The target is a PhnB-like domain-containing protein from Clostridium.

Target sequence: MALELAPFLFMNGRGNEAIEFYKEALNAEVIFKQTKDCSNNDKISSYITYSIVKIGETNINISDVFPGMDYQEGNQVSICINLDDVQEAKRIYEKLIEGGEIMSELKKTHFSPAHALIKDKFGIIFQIYTTIK

Starting minibinder: SVEREAVEFARNVLRELTKDPNSPKAKELLEENGIDLEGVKKVVKYYKGDKGKVMIFLTPLYLNIAAQ

In silico complex, binder last:
């Protein structure tokens, strides 16, 4: 097996919501999903124990943080979405900004017909980068 | 250790599925941990039976279950 990089995203109890969001926004395909349903009389919670999600040519892992694991959002890592279709970039942008933060709005730049930087509602930072066909 | 348990789990499941994709022993090992056999079979097919990739799937799956 050759060396591969695979982003592993930790969510703060919203793992399944994130997976469904990426199915809509990024046409993600769920390859595998393991959940743990934790019910108590005060609160019902469902966690993603482990998942494999395919987005384009990349597999990513999504899991909720374990009990006792600290959860903190950072700002030094982004996932770059590369494509050559400006209309699809617009669609993705409009979905990803729902409940999120626009760090740099979708616009034409010197290097891309449509470029954006977004922190989505789960704290994941995406860069949208279209290339010229 | 839980890490050794995870590796042993993964090796046992992989060994059984190599013998028989519907191995009753693999199904039992998986179900003891709340894991669906059909889901695992889908991953094995997705990785085209690559044993290294299946091990890298099963080992952290077990560890994550144990951590919760």
């Amino acid at each position: 097996m050759a060396l591969e990089l695979a982003p592993f995203l930790f969510m703060n109890g919203r793992g399944n919501e994130a997976i469904e969001f990426y199915k809509e926004a990024l046409n993600a395909e769920v390859i595998f999903k393991q959940t743990k349903d934790c019910s108590n009389n005060d609160k019902i919670s469902s966690y993603i124990t482990y998942s494999i999600v395919k987005i384009g040519e990349t597999n990513i892992n999504i899991s909720d943080v374990f009990p006792g694991m600290d959860y903190q959002e950072g700002n030094q890592v982004s996932i770059c979405i590369n494509l050559d279709d400006v209309q699809e970039a617009k669609r993705i942008y409009e979905k990803l900004i729902e409940g999120g933060e626009i760090m740099s709005e979708l616009k034409k730049t010197h290097f891309s017909p449509a470029h954006a930087l977004i922190k989505d509602k789960f704290g994941i930072i995406f860069q949208i980068y279209t290339t010229i066909k | 250790s839980v890490e050794r348990e995870a590796v042993e789990f993964a090796r046992n499941v992989l060994r059984e599925l190599t013998k028989d994709p519907n191995s009753p022993k693999a199904k039992e090992l998986l179900e003891e941990n709340g894991i669906d056999l059909e889901g695992v079979k889908k991953v094995v097919k997705y990785y085209k039976g690559d044993k290294g990739k299946v091990m890298i799937f099963l080992t952290p799956l077990y560890l994550n279950i144990a951590a919760q």

All structures and binding effects here are predictions from computer-modelled interfaces, not measurements.

## Positions 39 and 53

What does G39K+K53R do to the starting design? Predicted binding is about the same. In helix 3, K39 rests against target F32 and hydrogen-bonds to the backbone of target K33, while R53 in helix 4 repeats lysine's contacts with target M1 and E4. Binder N64 gains a hydrogen bond to target S63, but binder K42 lets go of target V30 and I31, so gains and losses may cancel. The start remains the running best.

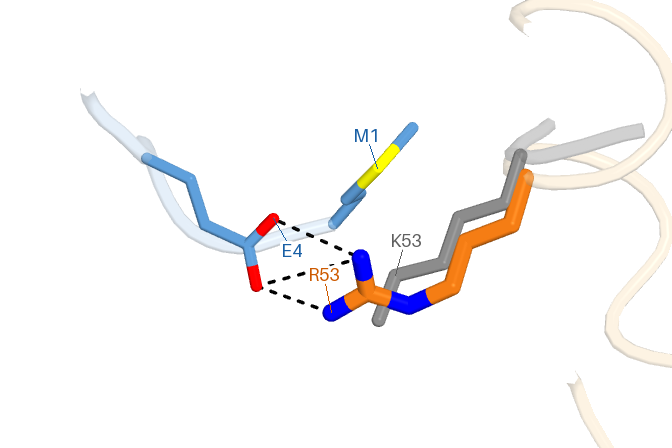
K53R beside target M1 and E4, with the old side chain gray, the new one orange and target residues blue. Here and below, any dashes link polar atoms that lie close in one sampled model; the text goes by what most predictions agree on, which may be fewer bonds.

## Positions 46 and 53

How do two valines, Y46V+K53V, fare? Predicted binding is far weaker, and the binder cannot be placed reliably. Binder Y46 had lain against target I31, K54 and N59, hydrogen-bonding to the last, and binder K53 had formed a salt bridge with target E4. Short, nonpolar valine probably fills neither role, though the two effects cannot be separated.

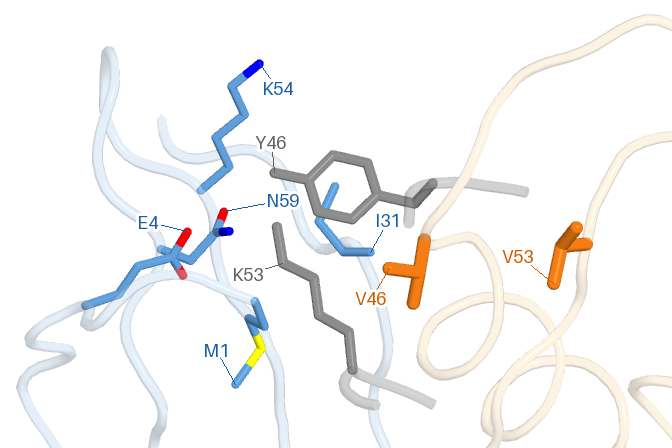
Y46V+K53V laid onto the earlier pose, with target M1, E4, I31, K54 and N59.

## Aspartate at 64

What happens when N64D turns an amide in helix 4 into an acid? It is expected to hurt badly, and no dependable pose emerges. Asparagine had touched target T49 and F66 and hydrogen-bonded to the T49 backbone. Aspartate has nearly the same shape, so the likely trouble is a negative charge that the interface partly shields from water.

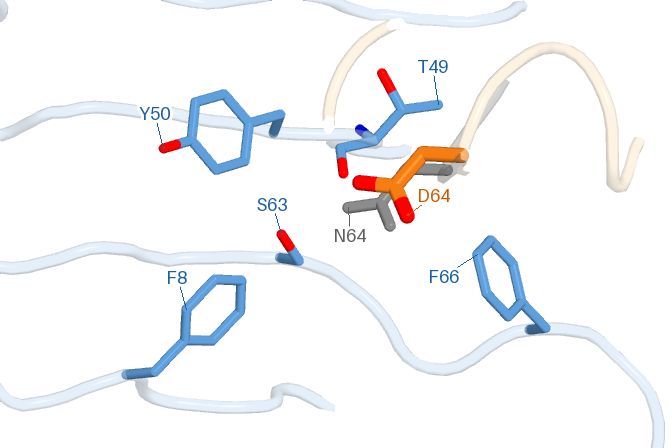
N64D among target F8, T49, Y50, S63 and F66.

## Phenylalanine at 43

And V43F, in helix 3? This candidate is a far poorer predicted binder, with an uncertain position on the target. Valine sits against target F32, and a plausible reading is that the space there cannot take a whole aromatic ring.

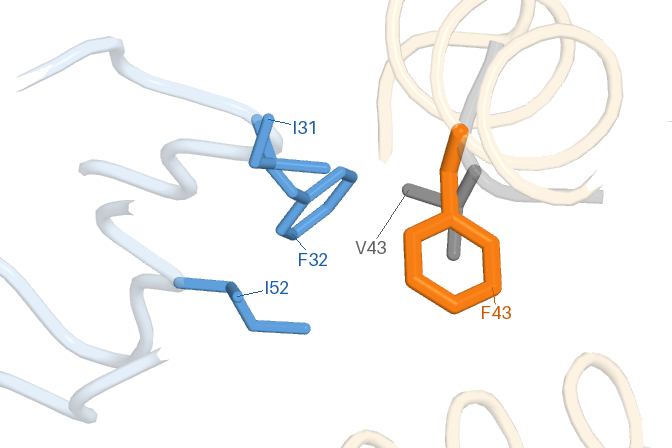
V43F near target I31, F32 and I52.

## Positions 56 and 64

What comes of I56R+N64M, both in helix 4? Predicted binding is stronger, and this becomes the running best. R56 touches target M1, as isoleucine did. M64 exchanges asparagine's contacts with target T49 and F66 for target F8 and V65, while binder A67 moves from target F66 to P67. A flexible, nonpolar methionine reaching hydrophobic residues could explain the gain, but the credit belongs to the pair.

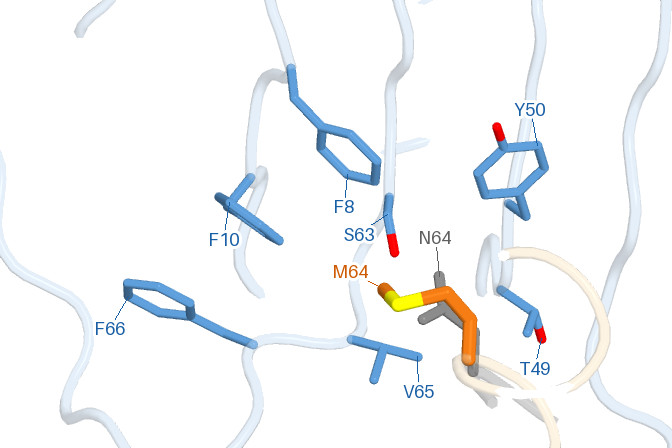
N64M with target F8, F10, T49, Y50, S63, V65 and F66.

## Arginine at 53

How does K53R behave alone on this new background? It is expected to reduce affinity. Lysine only grazes target E4 here, whereas arginine forms a salt bridge with it and leans on target M1. Those contacts look favorable and do not explain the result. Lysine stays.

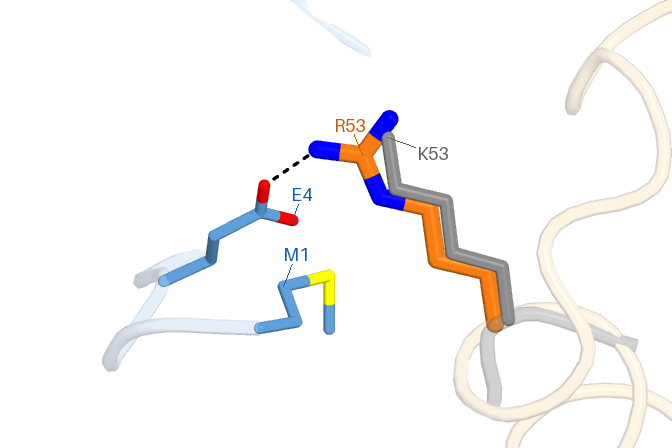
K53R next to target M1 and E4.

## Alanine at 64

What if M64A trims the methionine to a methyl group? Predicted binding is weaker. Alanine lies against target T49, Y50 and F66 but misses target F8 and V65, and binder A67 slips back from target P67 to F66. Since binder R56 is unchanged, the methionine itself matters, probably through its reach into that hydrophobic patch.

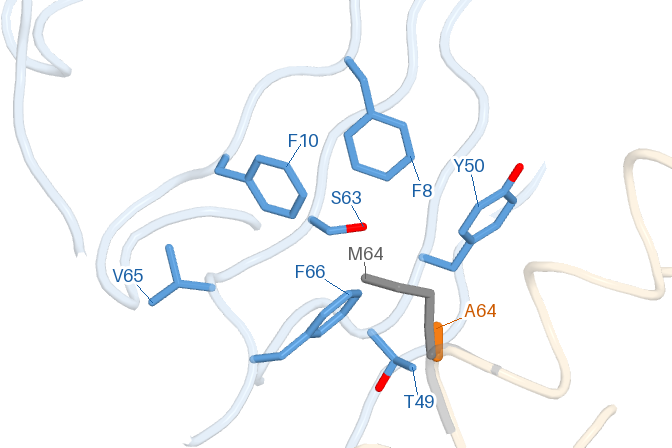
M64A with target F8, T49, Y50, V65, F66 and their neighbors.

## Methionine at 60

Which way does P60M move the design? It gives a better predicted binder and the new running best, now carrying I56R+P60M+N64M. Both proline and methionine contact target Y50, and binder M64 now meets that ring too. Proline lacks the backbone NH that a helix uses for hydrogen bonding, so the benefit may come from a more regular helix 4, from the longer side chain, or from both.

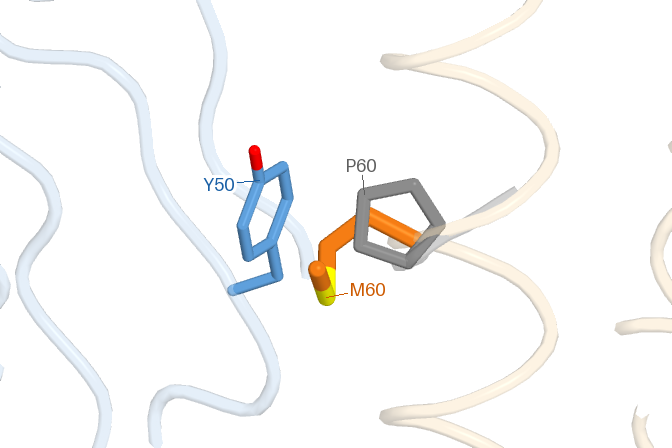
P60M beside target Y50.

## Positions 35 and 60

What should we expect from I35S+M60L? Predicted binding is much weaker. In a binder loop, S35 hydrogen-bonds to target Q34, which isoleucine only brushed, and L60 still meets target Y50. These contacts offer no clear explanation. Isoleucine might support the binder's own fold, or branched leucine might fit less well than methionine.

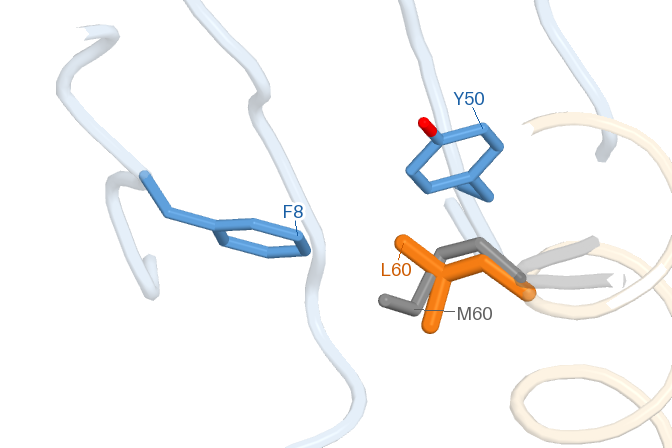
M60L near target F8 and Y50.

## Methionine at 42

Does K42M, in helix 3, make a difference? Expected affinity hardly moves, and the running best stands. Lysine touches target I31 and hydrogen-bonds to the backbone of target V30, while methionine makes no lasting contact. Those lysine interactions apparently contribute little overall.

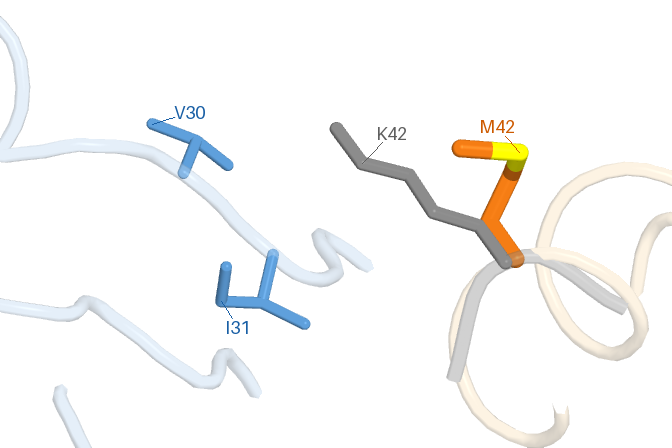
K42M with target V30 and I31.

## Lysine at 39

What does G39K do by itself? Predicted binding is essentially unchanged, so glycine is kept. Lysine again turns a glancing contact with target F32 into packing and bonds to the backbone of target K33. The cost of restraining a long, well-hydrated side chain may offset what it gains.

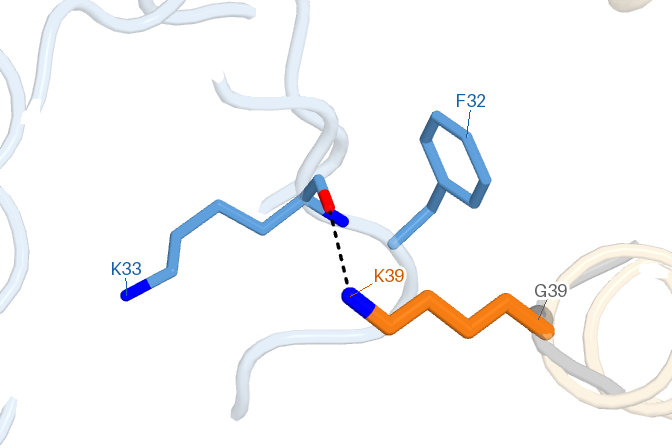
G39K with target F32 and K33.

## Positions 46 and 61

Where does Y46V+L61F lead? To a much poorer predicted binder, with no trustworthy pose. The pair removes the tyrosine that meets target I31, K54 and N59, and enlarges the helix 4 leucine nestled against target F32, Q34 and Y50. Both candidates containing Y46V fare badly, which casts suspicion on it, but neither isolates it.

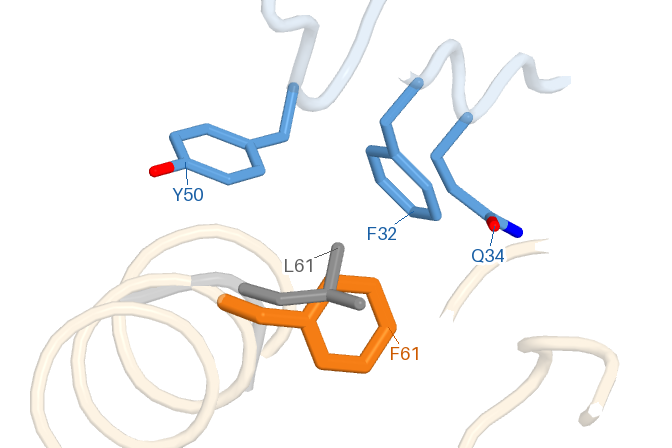
L61F among target F32, Q34 and Y50.

## Positions 35 and 57

How about I35S+F57M? Together they are expected to reduce affinity sharply. In helix 4, F57 spans target F32, Y50 and I52, whereas methionine retains only F32. Binder S35 again bonds to target Q34. Losing the broad aromatic surface is a reasonable explanation, but I35S also appears in an earlier large drop and may be partly or wholly responsible.

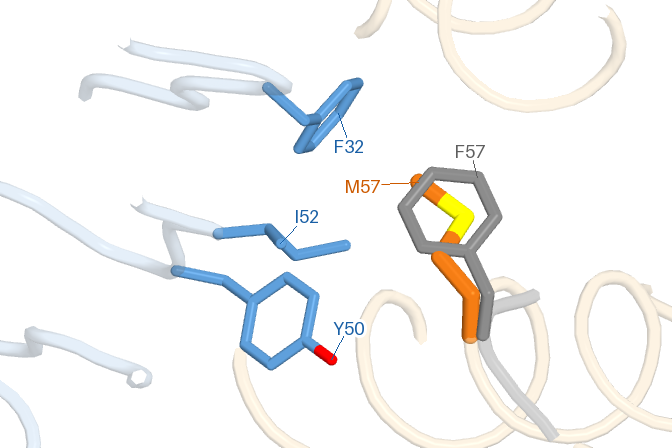
F57M with target F32, Y50 and I52.

## Tryptophan at 46

What follows when Y46W swaps one aromatic residue for another? Predicted binding is weaker. Tryptophan still lies against target I31 and K54 but loses both the packing and the hydrogen bond with target N59. This suggests that tyrosine's shape and hydroxyl matter beyond simply supplying a ring.

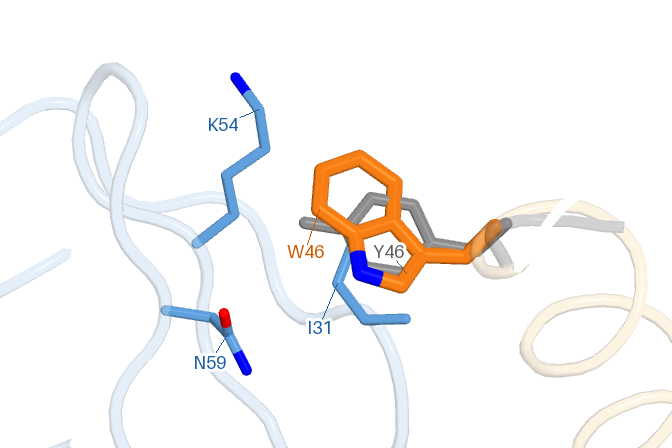
Y46W beside target I31, K54 and N59.

## Tryptophan at 68

And Q68W, at the binder's last residue? It is expected neither to help nor to hurt appreciably, and is not kept. Tryptophan preserves the contacts with target K36 and T49 and adds target Y47, D64, F66 and P67, but gives up glutamine's hydrogen bond to T49. At a chain end, which is often mobile, extra contact may be worth little.

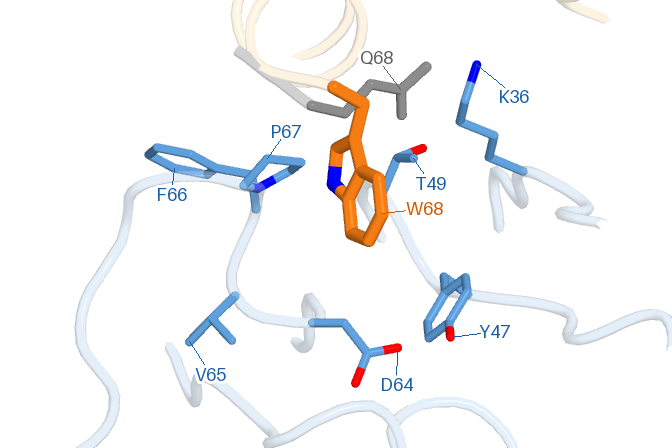
Q68W with target K36, Y47, T49, D64, V65, F66 and P67.

## Positions 46 and 64

How does Y46R+M64F compare with the running best? It is a far poorer predicted binder. R46 keeps target I31 and finds a salt bridge with target E29, but loses target N59 and brings positive charge close to target K54. F64 holds methionine's contacts and adds target F10 and S63. Repulsion and the missing hydrogen bond at binder position 46 are plausible causes, although crowding by the rigid ring at 64 cannot be excluded.

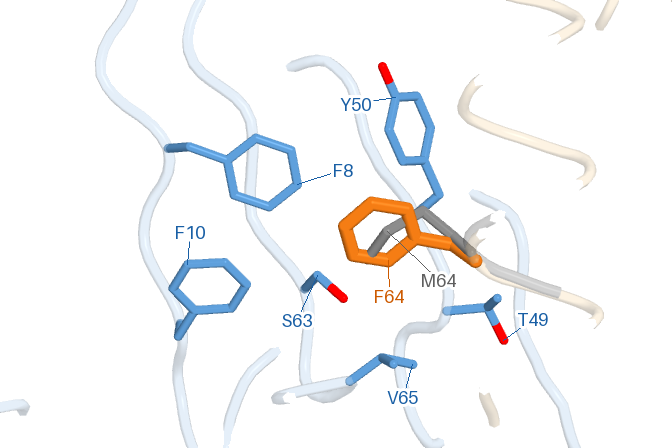
M64F among target F8, F10, T49, Y50, S63 and V65.

## Arginine at 61

What is the effect of L61R? It is expected to hurt greatly, leaving the binder without a convincing placement. Leucine fits against target Q34 and the rings of target F32 and Y50. A long, charged side chain probably suits this largely nonpolar spot in neither size nor chemistry.

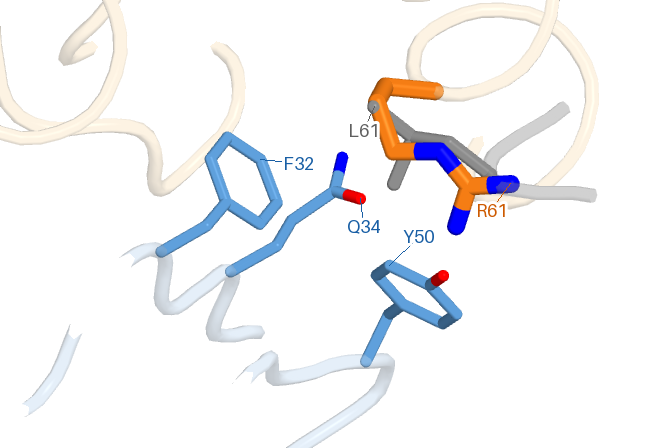
L61R near target F32, Q34 and Y50.

## Aspartate at 12

Does N12D, in helix 1, shift the prediction? Predicted binding stays about level, and asparagine is retained. Neither side chain holds a contact with the target. The same chemical replacement is very costly at binder position 64, so the price of a charge seems to depend on its surroundings.

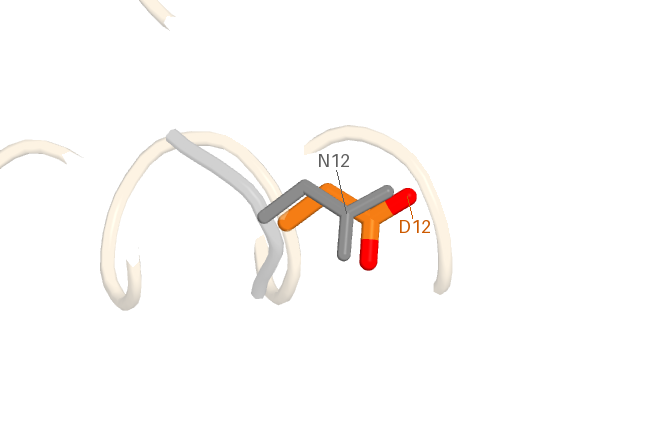
N12D, with no target residue close enough to be drawn.

## Positions 52 and 68

What does G52Y+Q68D bring? Predicted binding is weaker. In helix 4, glycine skims target M1, while tyrosine finds no steady partner on the target. D68 keeps the hydrogen bond to target T49, forms a salt bridge with target K36 and touches target Y47 and V65. The contacts do not account for the loss, and either replacement could cause it.

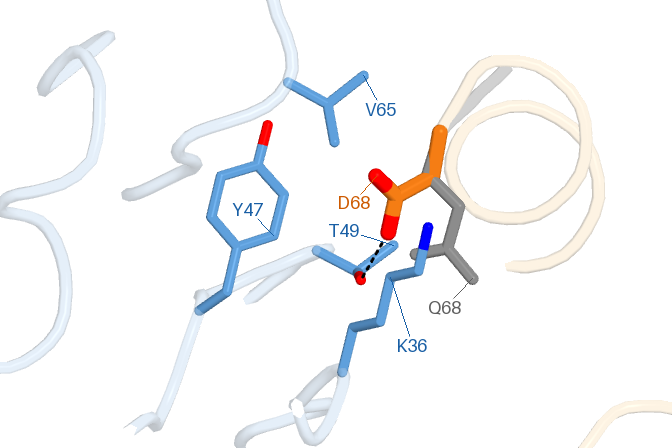
Q68D with target K36, Y47, T49 and V65.

## The resulting design

The overall best carries I56R+P60M+N64M. It is a far better predicted binder than the start, and its interface is modelled with confidence.

Final sequence: SVEREAVEFARNVLRELTKDPNSPKAKELLEENGIDLEGVKKVVKYYKGDKGKVMRFLTMLYLMIAAQ

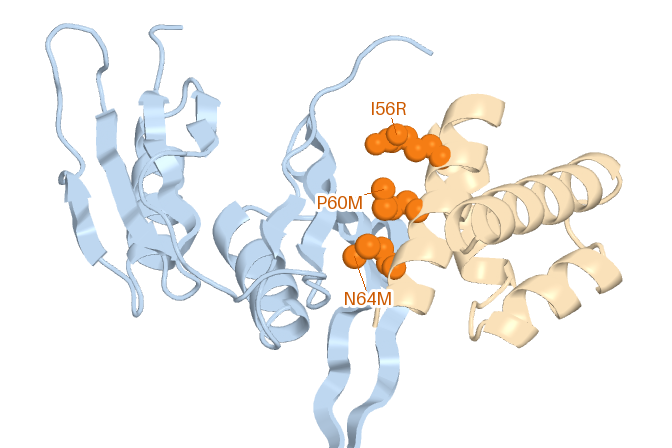
The whole final complex, with the target pale blue, the binder pale orange and side chains that differ from the start as orange spheres.

So what does this target want from a binder? The predictions favor mostly nonpolar side chains from helices 3 and 4 laid across the target's strands, around its F32, Y50 and I52. On the binder, that means compact valine at 43, leucine at 61 and probably phenylalanine at 57. Tyrosine is preferred at 46, where it combines packing with a hydrogen bond to target N59. Methionine is favored over proline at 60, against target Y50, and over alanine at 64, where it reaches target F8 and V65.

The predictions argue against a bulky ring at binder position 43, arginine at 61, aspartate at 64 and giving up Y46. Lysine is the safer choice at 53, while the single replacements tried at 12, 39, 42 and 68 change little. An added salt bridge or a wider footprint does not by itself promise stronger predicted binding, which appears to depend more on a good fit in the hydrophobic center.